# Substitutions in a minibinder against an Aminobacterium cell division protein

The target is a cell division protein from Aminobacterium, or possibly one domain of it.

Target sequence: MISQEKRAIVLGKQLFVDLWSLEGFEGIVCENPSDIAGTYRELLEESIAFIIVEEQWFNELPDTYRKRFEKMQRPVWIPFPSLLLGRD

Starting binder: SKEDKKKYEEIREKLKNKNISLKELVKAGDEILKLDLSLEEKVEIAKLLAERAEKYTPAGKKVEKAIKGEALEMIDFLIRALAFFFRARAAN

In silico complex, binder last:
Amino acid sequence: MISQEKRAIVLGKQLFVDLWSLEGFEGIVCENPSDIAGTYRELLEESIAFIIVEEQWFNELPDTYRKRFEKMQRPVWIPFPSLLLGRD
Amino acid sequence: SKEDKKKYEEIREKLKNKNISLKELVKAGDEILKLDLSLEEKVEIAKLLAERAEKYTPAGKKVEKAIKGEALEMIDFLIRALAFFFRARAAN
């Protein structure tokens, strides 16, 4: 294990990530939850301590990924709702 | 500093009020981000902010669990995330 400063990642659709990025949070965009396999490698970095994930996007993940992420102790997955109310 | 500690105590007392308005939560978050707090003070504030956030989002409980777990080295990011959430929520 390489000792490094820990960081957090914001994960979700473009708009969600863009909003959090305006406040200085680092983000990774994945528009379609079924494409999480293509993003998964970036999420495995040991330096990532928690993931702020768009709740609606997270709930649409394939069950195997969603259940795995819900049980992970590192990173901690914290679902936050989409913050643009009325954009539905 | 002594001034920061006094402001911290004032904010902490406001956050203990479960009926605190969203407008006051936004103000508390903005003020706390300007203070130079000890780790113990940050943990306490993060817990209170997360508890107040539970009224609006399940994320509050997840943050409380993260504080108890191994996310302490990220406490500043948790506080910033909660403060931003209150601001974004209040904008609606």

Every structure and binding outcome described here is computed, not measured.

Round 1. The binder's E70→Y replaces a loop glutamate that has no steady target contact. The substitution is predicted to be binding-neutral. The tyrosine only grazes target Q73, and binder K62 gains a hydrogen bond to the backbone of target W77. The ring probably buries too little surface to matter, and the starting design remains the reference.

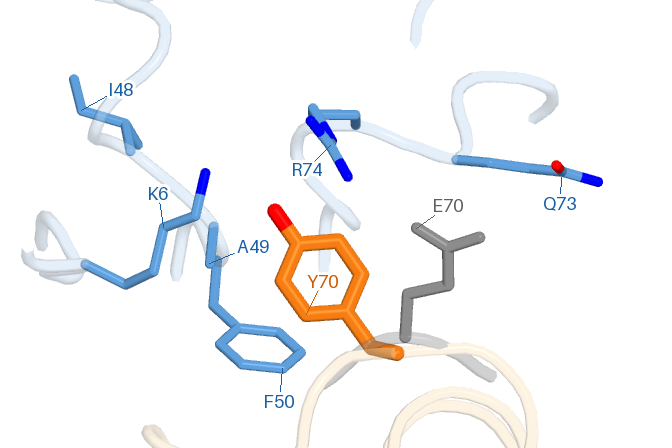
E70→Y near target K6, F50 and Q73, with the old side chain gray, the new one orange and target residues blue. Each close-up shows one of several predicted models, with close polar atoms joined by dashes; only those that persist from model to model count as bonds in the text.

Round 2. V63→E changes a valine in the binder's fourth helix that rests on target I78. For this variant, predicted binding deteriorates sharply. No reliable bound arrangement emerges, plausibly because a charged group would have to shed water against a nonpolar strand residue.

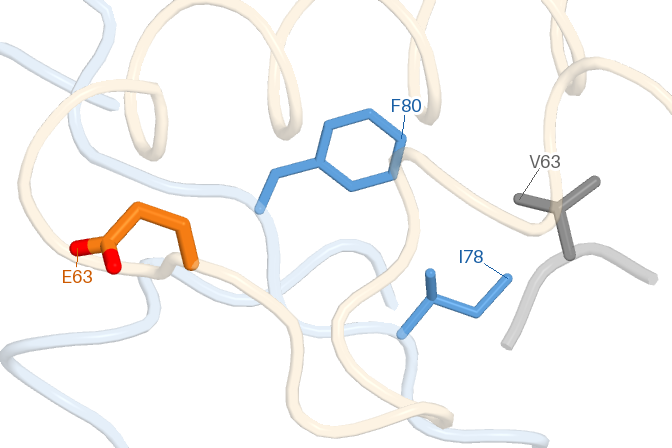
V63→E laid onto the earlier design's pose, with target I78 and F80.

Round 3. F84→L alters a residue in the binder's fifth helix that lies against target W20 and E23. Here, modelled binding gets worse. Leucine keeps those neighbors and also touches target L83, but it probably covers the tryptophan less well than a broad aromatic ring does.

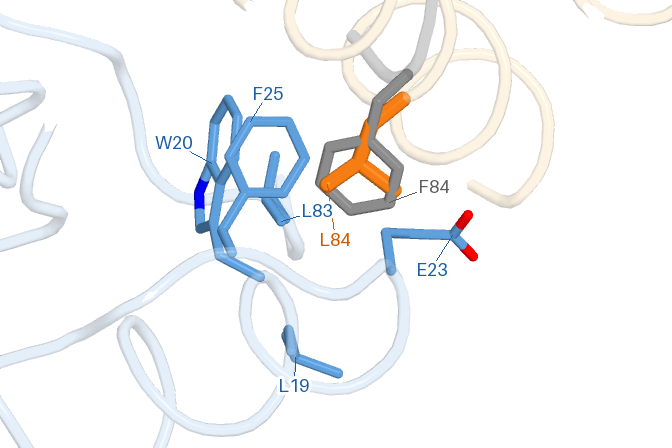
F84→L with target L19, W20, E23, F25 and L83.

Round 4. R89→V replaces a fifth-helix arginine with no consistent target partner. With this substitution, binding is expected to stay flat. Valine brushes target L83, and binder N92 now meets target L84. These contacts seem too peripheral to count, so the reference stands.

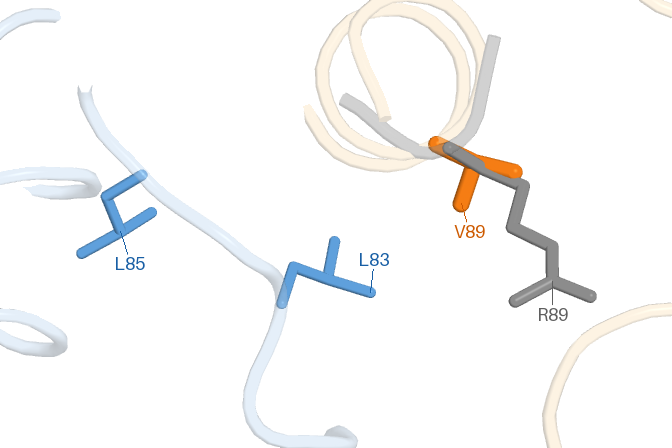
R89→V with target L83 and L85.

Round 5. D76→N removes a negative charge from the fifth helix, at a position without steady target contact. The variant's predicted grip is tighter than before, and it becomes the reference. The asparagine has no steady contact either. Elsewhere, binder K62 hydrogen-bonds to the backbone of target W77 and binder E70 settles on target F50, while binder E73 leaves target K6 and binder M74 leaves target A8. The effect appears indirect, and the contacts do not clearly explain it.

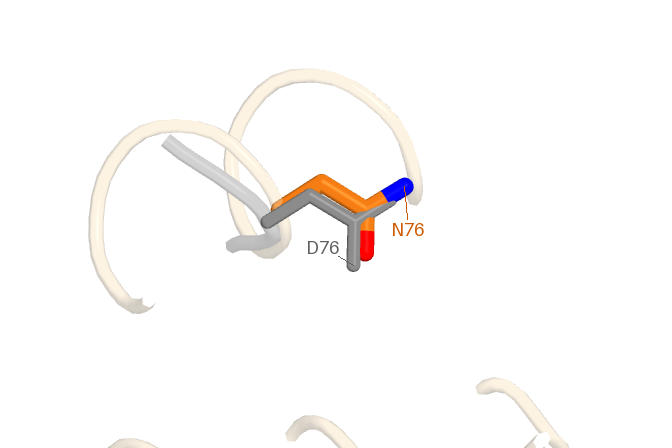
D76→N, with no target residue close enough to be drawn.

Round 6. L25→G removes a side chain from the binder's second helix, where it does not engage the target. According to the prediction, this variant binds much like the reference, and it is not kept. Glycine makes no steady contact, and binder K62 loses its bond to target W77. As in round 1, that bond seems to matter little.

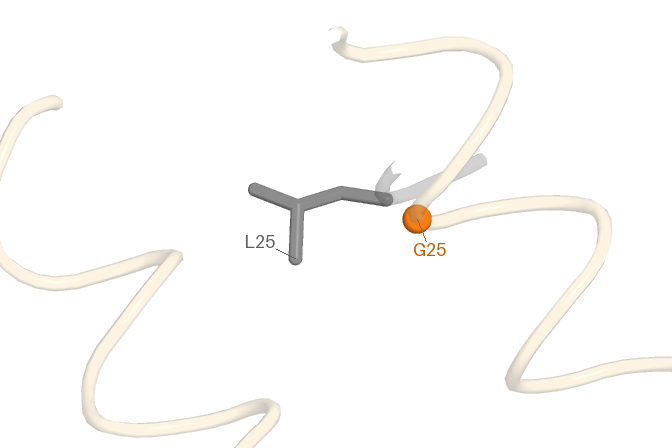
L25→G, with no target residue within drawing range.

Round 7. F85→W enlarges a fifth-helix ring that sits on target F80 and P81. The substitution is a predicted loss for binding. Tryptophan touches the same residues, so its bulkier ring may simply fit the space less well.

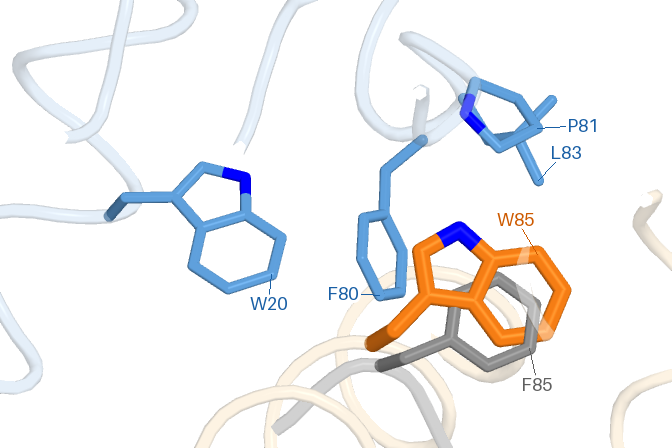
F85→W with target W20, F80, P81 and L83.

Round 8. F85→L puts a smaller, nonaromatic side chain in place of that same ring on target F80 and P81. For this variant, computed binding deteriorates. The partners are again unchanged. With both a larger and a smaller residue falling short, the site probably favors phenylalanine's particular size and flat shape.

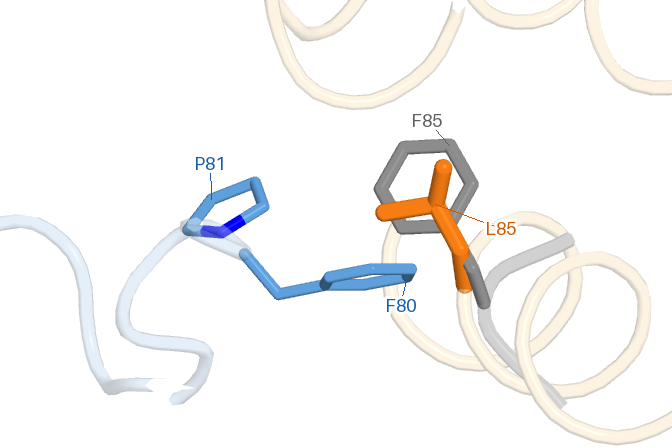
F85→L with target F80 and P81.

Round 9. A71→P changes an alanine with no steady target contact, in the loop between the binder's fourth and fifth helices. Predicted binding gets better, and proline joins N76 in the reference. The new residue lies against target K6. Proline also restricts the backbone, so either the contact or the loop's shape could contribute.

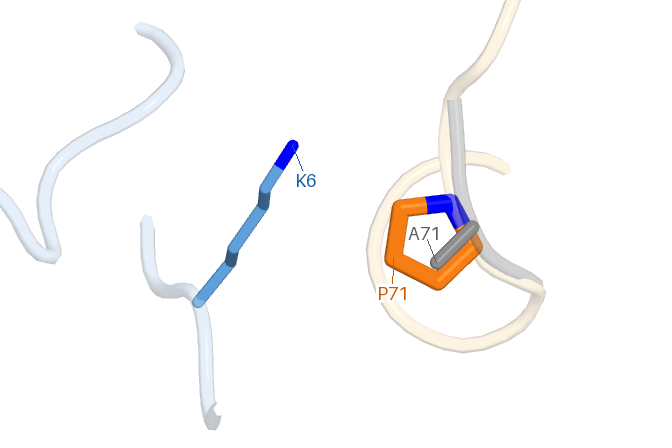
A71→P with target K6.

Round 10. L82→K replaces a fifth-helix leucine that contacts target F80. With lysine here, binding is expected to go down steeply. The prediction finds no dependable placement for the binder. As in round 2, the likely cause is a charge introduced into a hydrophobic contact.

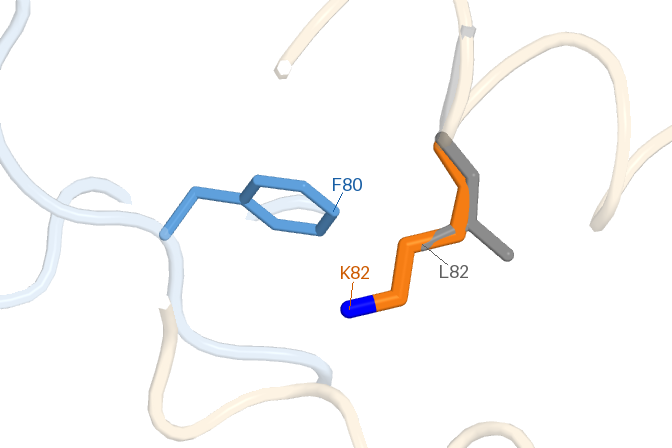
L82→K with target F80.

Round 11. A81→L enlarges a fifth-helix alanine nestled against target W20 and F25. The variant's modelled grip is much looser than before. Leucine keeps W20 and reaches target I52 and F80, but loses F25. The alanine's small size probably lets the helix sit close, whereas leucine may wedge it out of position.

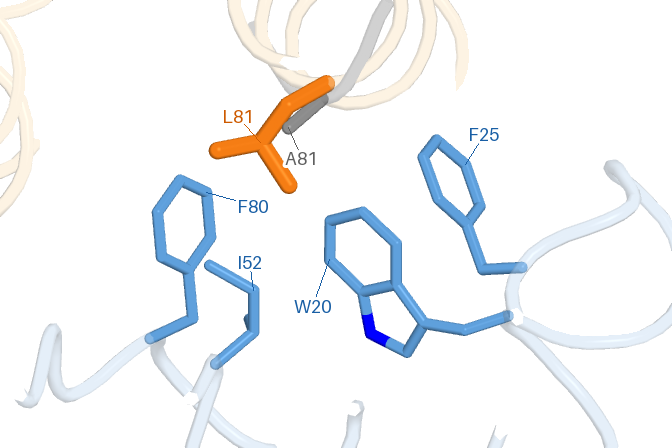
A81→L with target W20, F25, I52 and F80.

Round 12. A66→Y changes a fourth-helix alanine that touches target F50 and V76. According to the prediction, this variant binds far worse than the reference. Tyrosine keeps both partners and adds target Q73, but probably crowds the helix against the target's strands. Touching more residues need not mean a better fit.

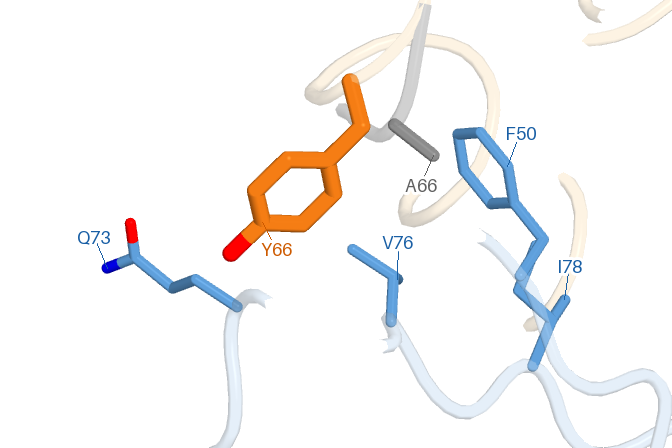
A66→Y with target F50, Q73, V76 and I78.

Round 13. E70→D shortens the binder's loop glutamate, which by now forms a salt bridge with target K6 and rests on target F50. The substitution is a large predicted loss for binding. Aspartate holds neither contact, and binder P71 also comes away from K6. The charge is unchanged, so reach is the likely problem. Tyrosine was tolerated in round 1, but the glutamate then had no steady contacts to lose.

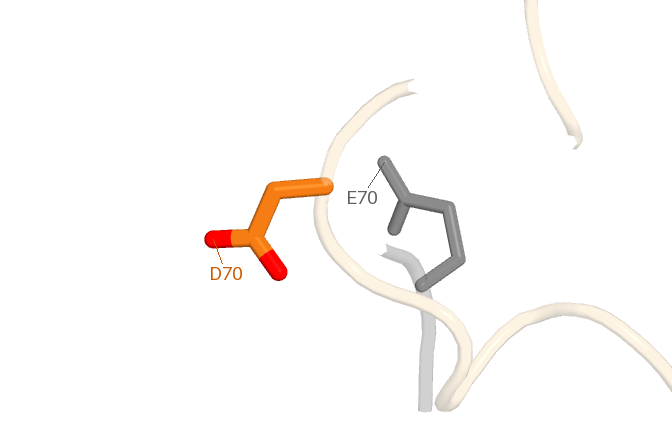
E70→D with the old binder laid onto the new pose, and no target residue close enough to be drawn.

Round 14. L78→M replaces a fifth-helix leucine that presses on target F50. For this variant, predicted binding deteriorates. Methionine keeps F50 and extends to target I78, but its longer, more flexible chain may fill the space less snugly than branched leucine.

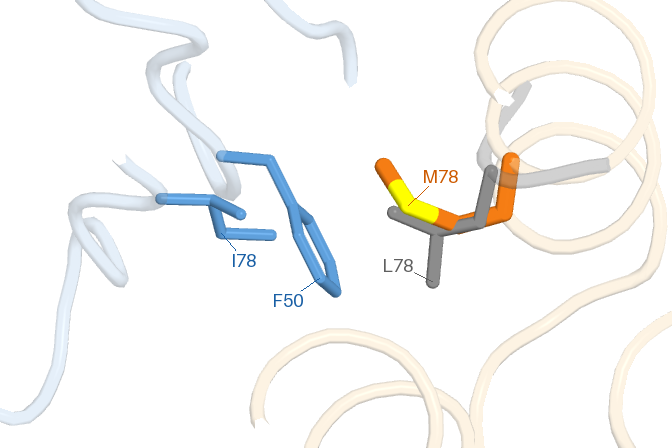
L78→M with target F50 and I78.

Round 15. F77→M changes a fifth-helix ring in contact with target A8, F25, F50 and I52. Modelled binding gets better, and the reference now carries N76, P71 and M77. Methionine keeps only A8 and F25, and the surrounding interface shifts. Binder K62 hydrogen-bonds to the backbone of target E70, binder K65 meets target V76, and the binder's own E70 forms a salt bridge with target R74. Meanwhile, binder T57 leaves target P81, and binder A66 and E70 leave target F50. The slimmer side chain may let the binder settle into a more favorable position.

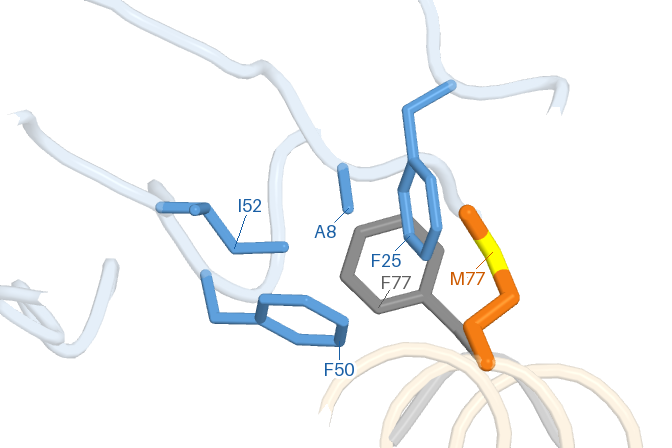
F77→M with target A8, F25, F50 and I52.

Round 16. P71→S replaces the binder's loop proline, which touches target K6. With serine here, binding is expected to stay flat, so proline is retained. Serine has no steady contact, while binder M74 gains target F50 and binder M77 loses target A8. Neither proline's rigidity nor its K6 contact seems essential in this reference, which leaves the gain in round 9 without a firm explanation.

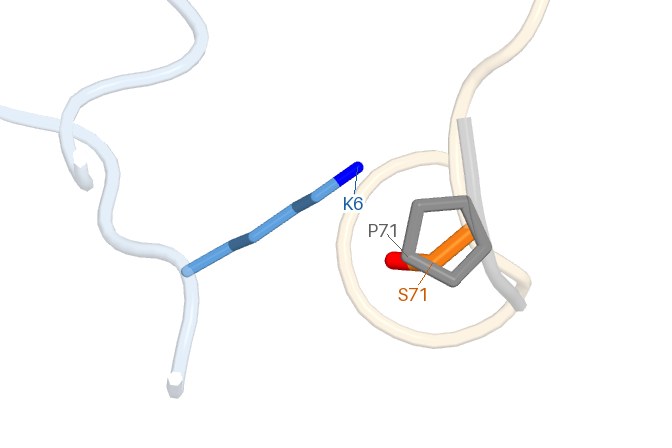
P71→S with target K6.

Round 17. L78→M is tried again, now beside binder M77, with the leucine still resting on target F50. The variant's predicted grip is far looser than before. Methionine again touches target F50 and I78. Binder T57 returns to target P81, and binder A66 and E70 to F50. Binder K62 loses its bond to target E70, binder K65 leaves target V76, and M77 leaves target F25. Much of the shift from round 15 is undone, which may explain why the penalty is larger this time.

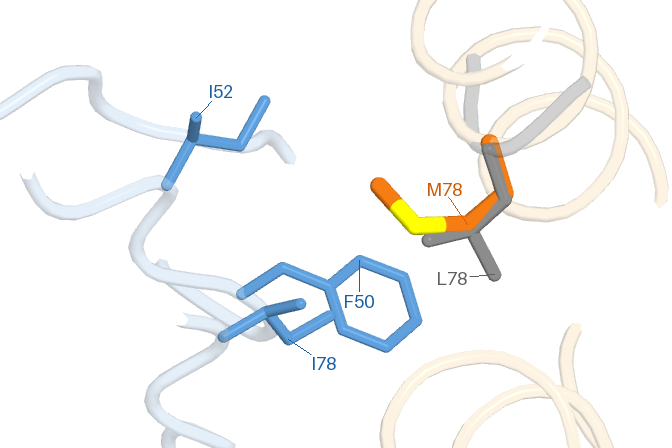
L78→M with target F50, I52 and I78.

Round 18. K65→H changes a fourth-helix lysine that hydrogen-bonds to the backbone of target M72 and lies along target Q73 and V76. According to the prediction, this variant binds about as well as the reference, which stays in place. Histidine only skims V76, binder E70 loses its salt bridge to target R74, and binder M74 gains target F50. The lost polar contacts may be worth little, since water competes for such partners.

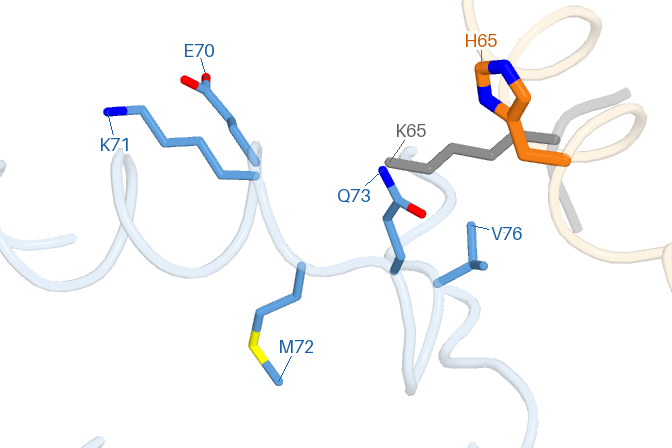
K65→H with target E70, K71, M72, Q73 and V76.

Round 19. R80→Q replaces a fifth-helix arginine that hydrogen-bonds to the backbone of target E23 and leans on target F25. The substitution is predicted to be binding-neutral and is not adopted. Glutamine preserves both interactions, suggesting that a long hydrogen-bond donor suffices without the charge.

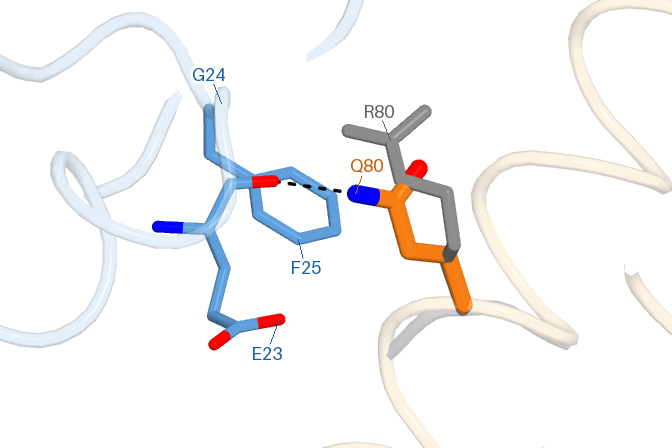
R80→Q with target E23, G24 and F25.

The best design is the reference from round 15, carrying A71→P, D76→N and F77→M. It is predicted to bind far better than the starting design, with a confidently modelled interface.

Final binder: SKEDKKKYEEIREKLKNKNISLKELVKAGDEILKLDLSLEEKVEIAKLLAERAEKYTPAGKKVEKAIKGEPLEMINMLIRALAFFFRARAAN

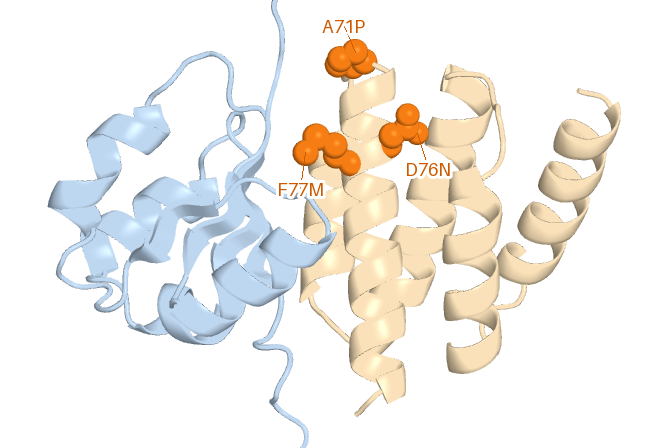
The final complex, with the target pale blue, the binder pale orange and side chains that differ from the start as orange spheres.

The predictions favor a closely fitted hydrophobic interface built from the binder's fourth and fifth helices. Binder V63, L78 and L82 supply aliphatic side chains against target I78, F50 and F80, respectively. Phenylalanine is preferred at binder 84, against target W20, and at 85, against target F80 and P81. Binder 66 and 81 suit a small residue such as alanine, while 77 does better with methionine than phenylalanine beside target A8 and F25.

Around this core, the predictions favor a glutamate at binder 70 that can reach target K6, asparagine over aspartate at 76, and proline or serine at 71. Binder R87 forms a salt bridge with target E23, though its importance is untested. Binder 65, 80 and 89 tolerate the alternatives tried. The changes to avoid, by these predictions, are charges at 63 or 82, bulk at 66 or 81, aspartate at 70, methionine at 78, leucine at 84, and leucine or tryptophan at 85.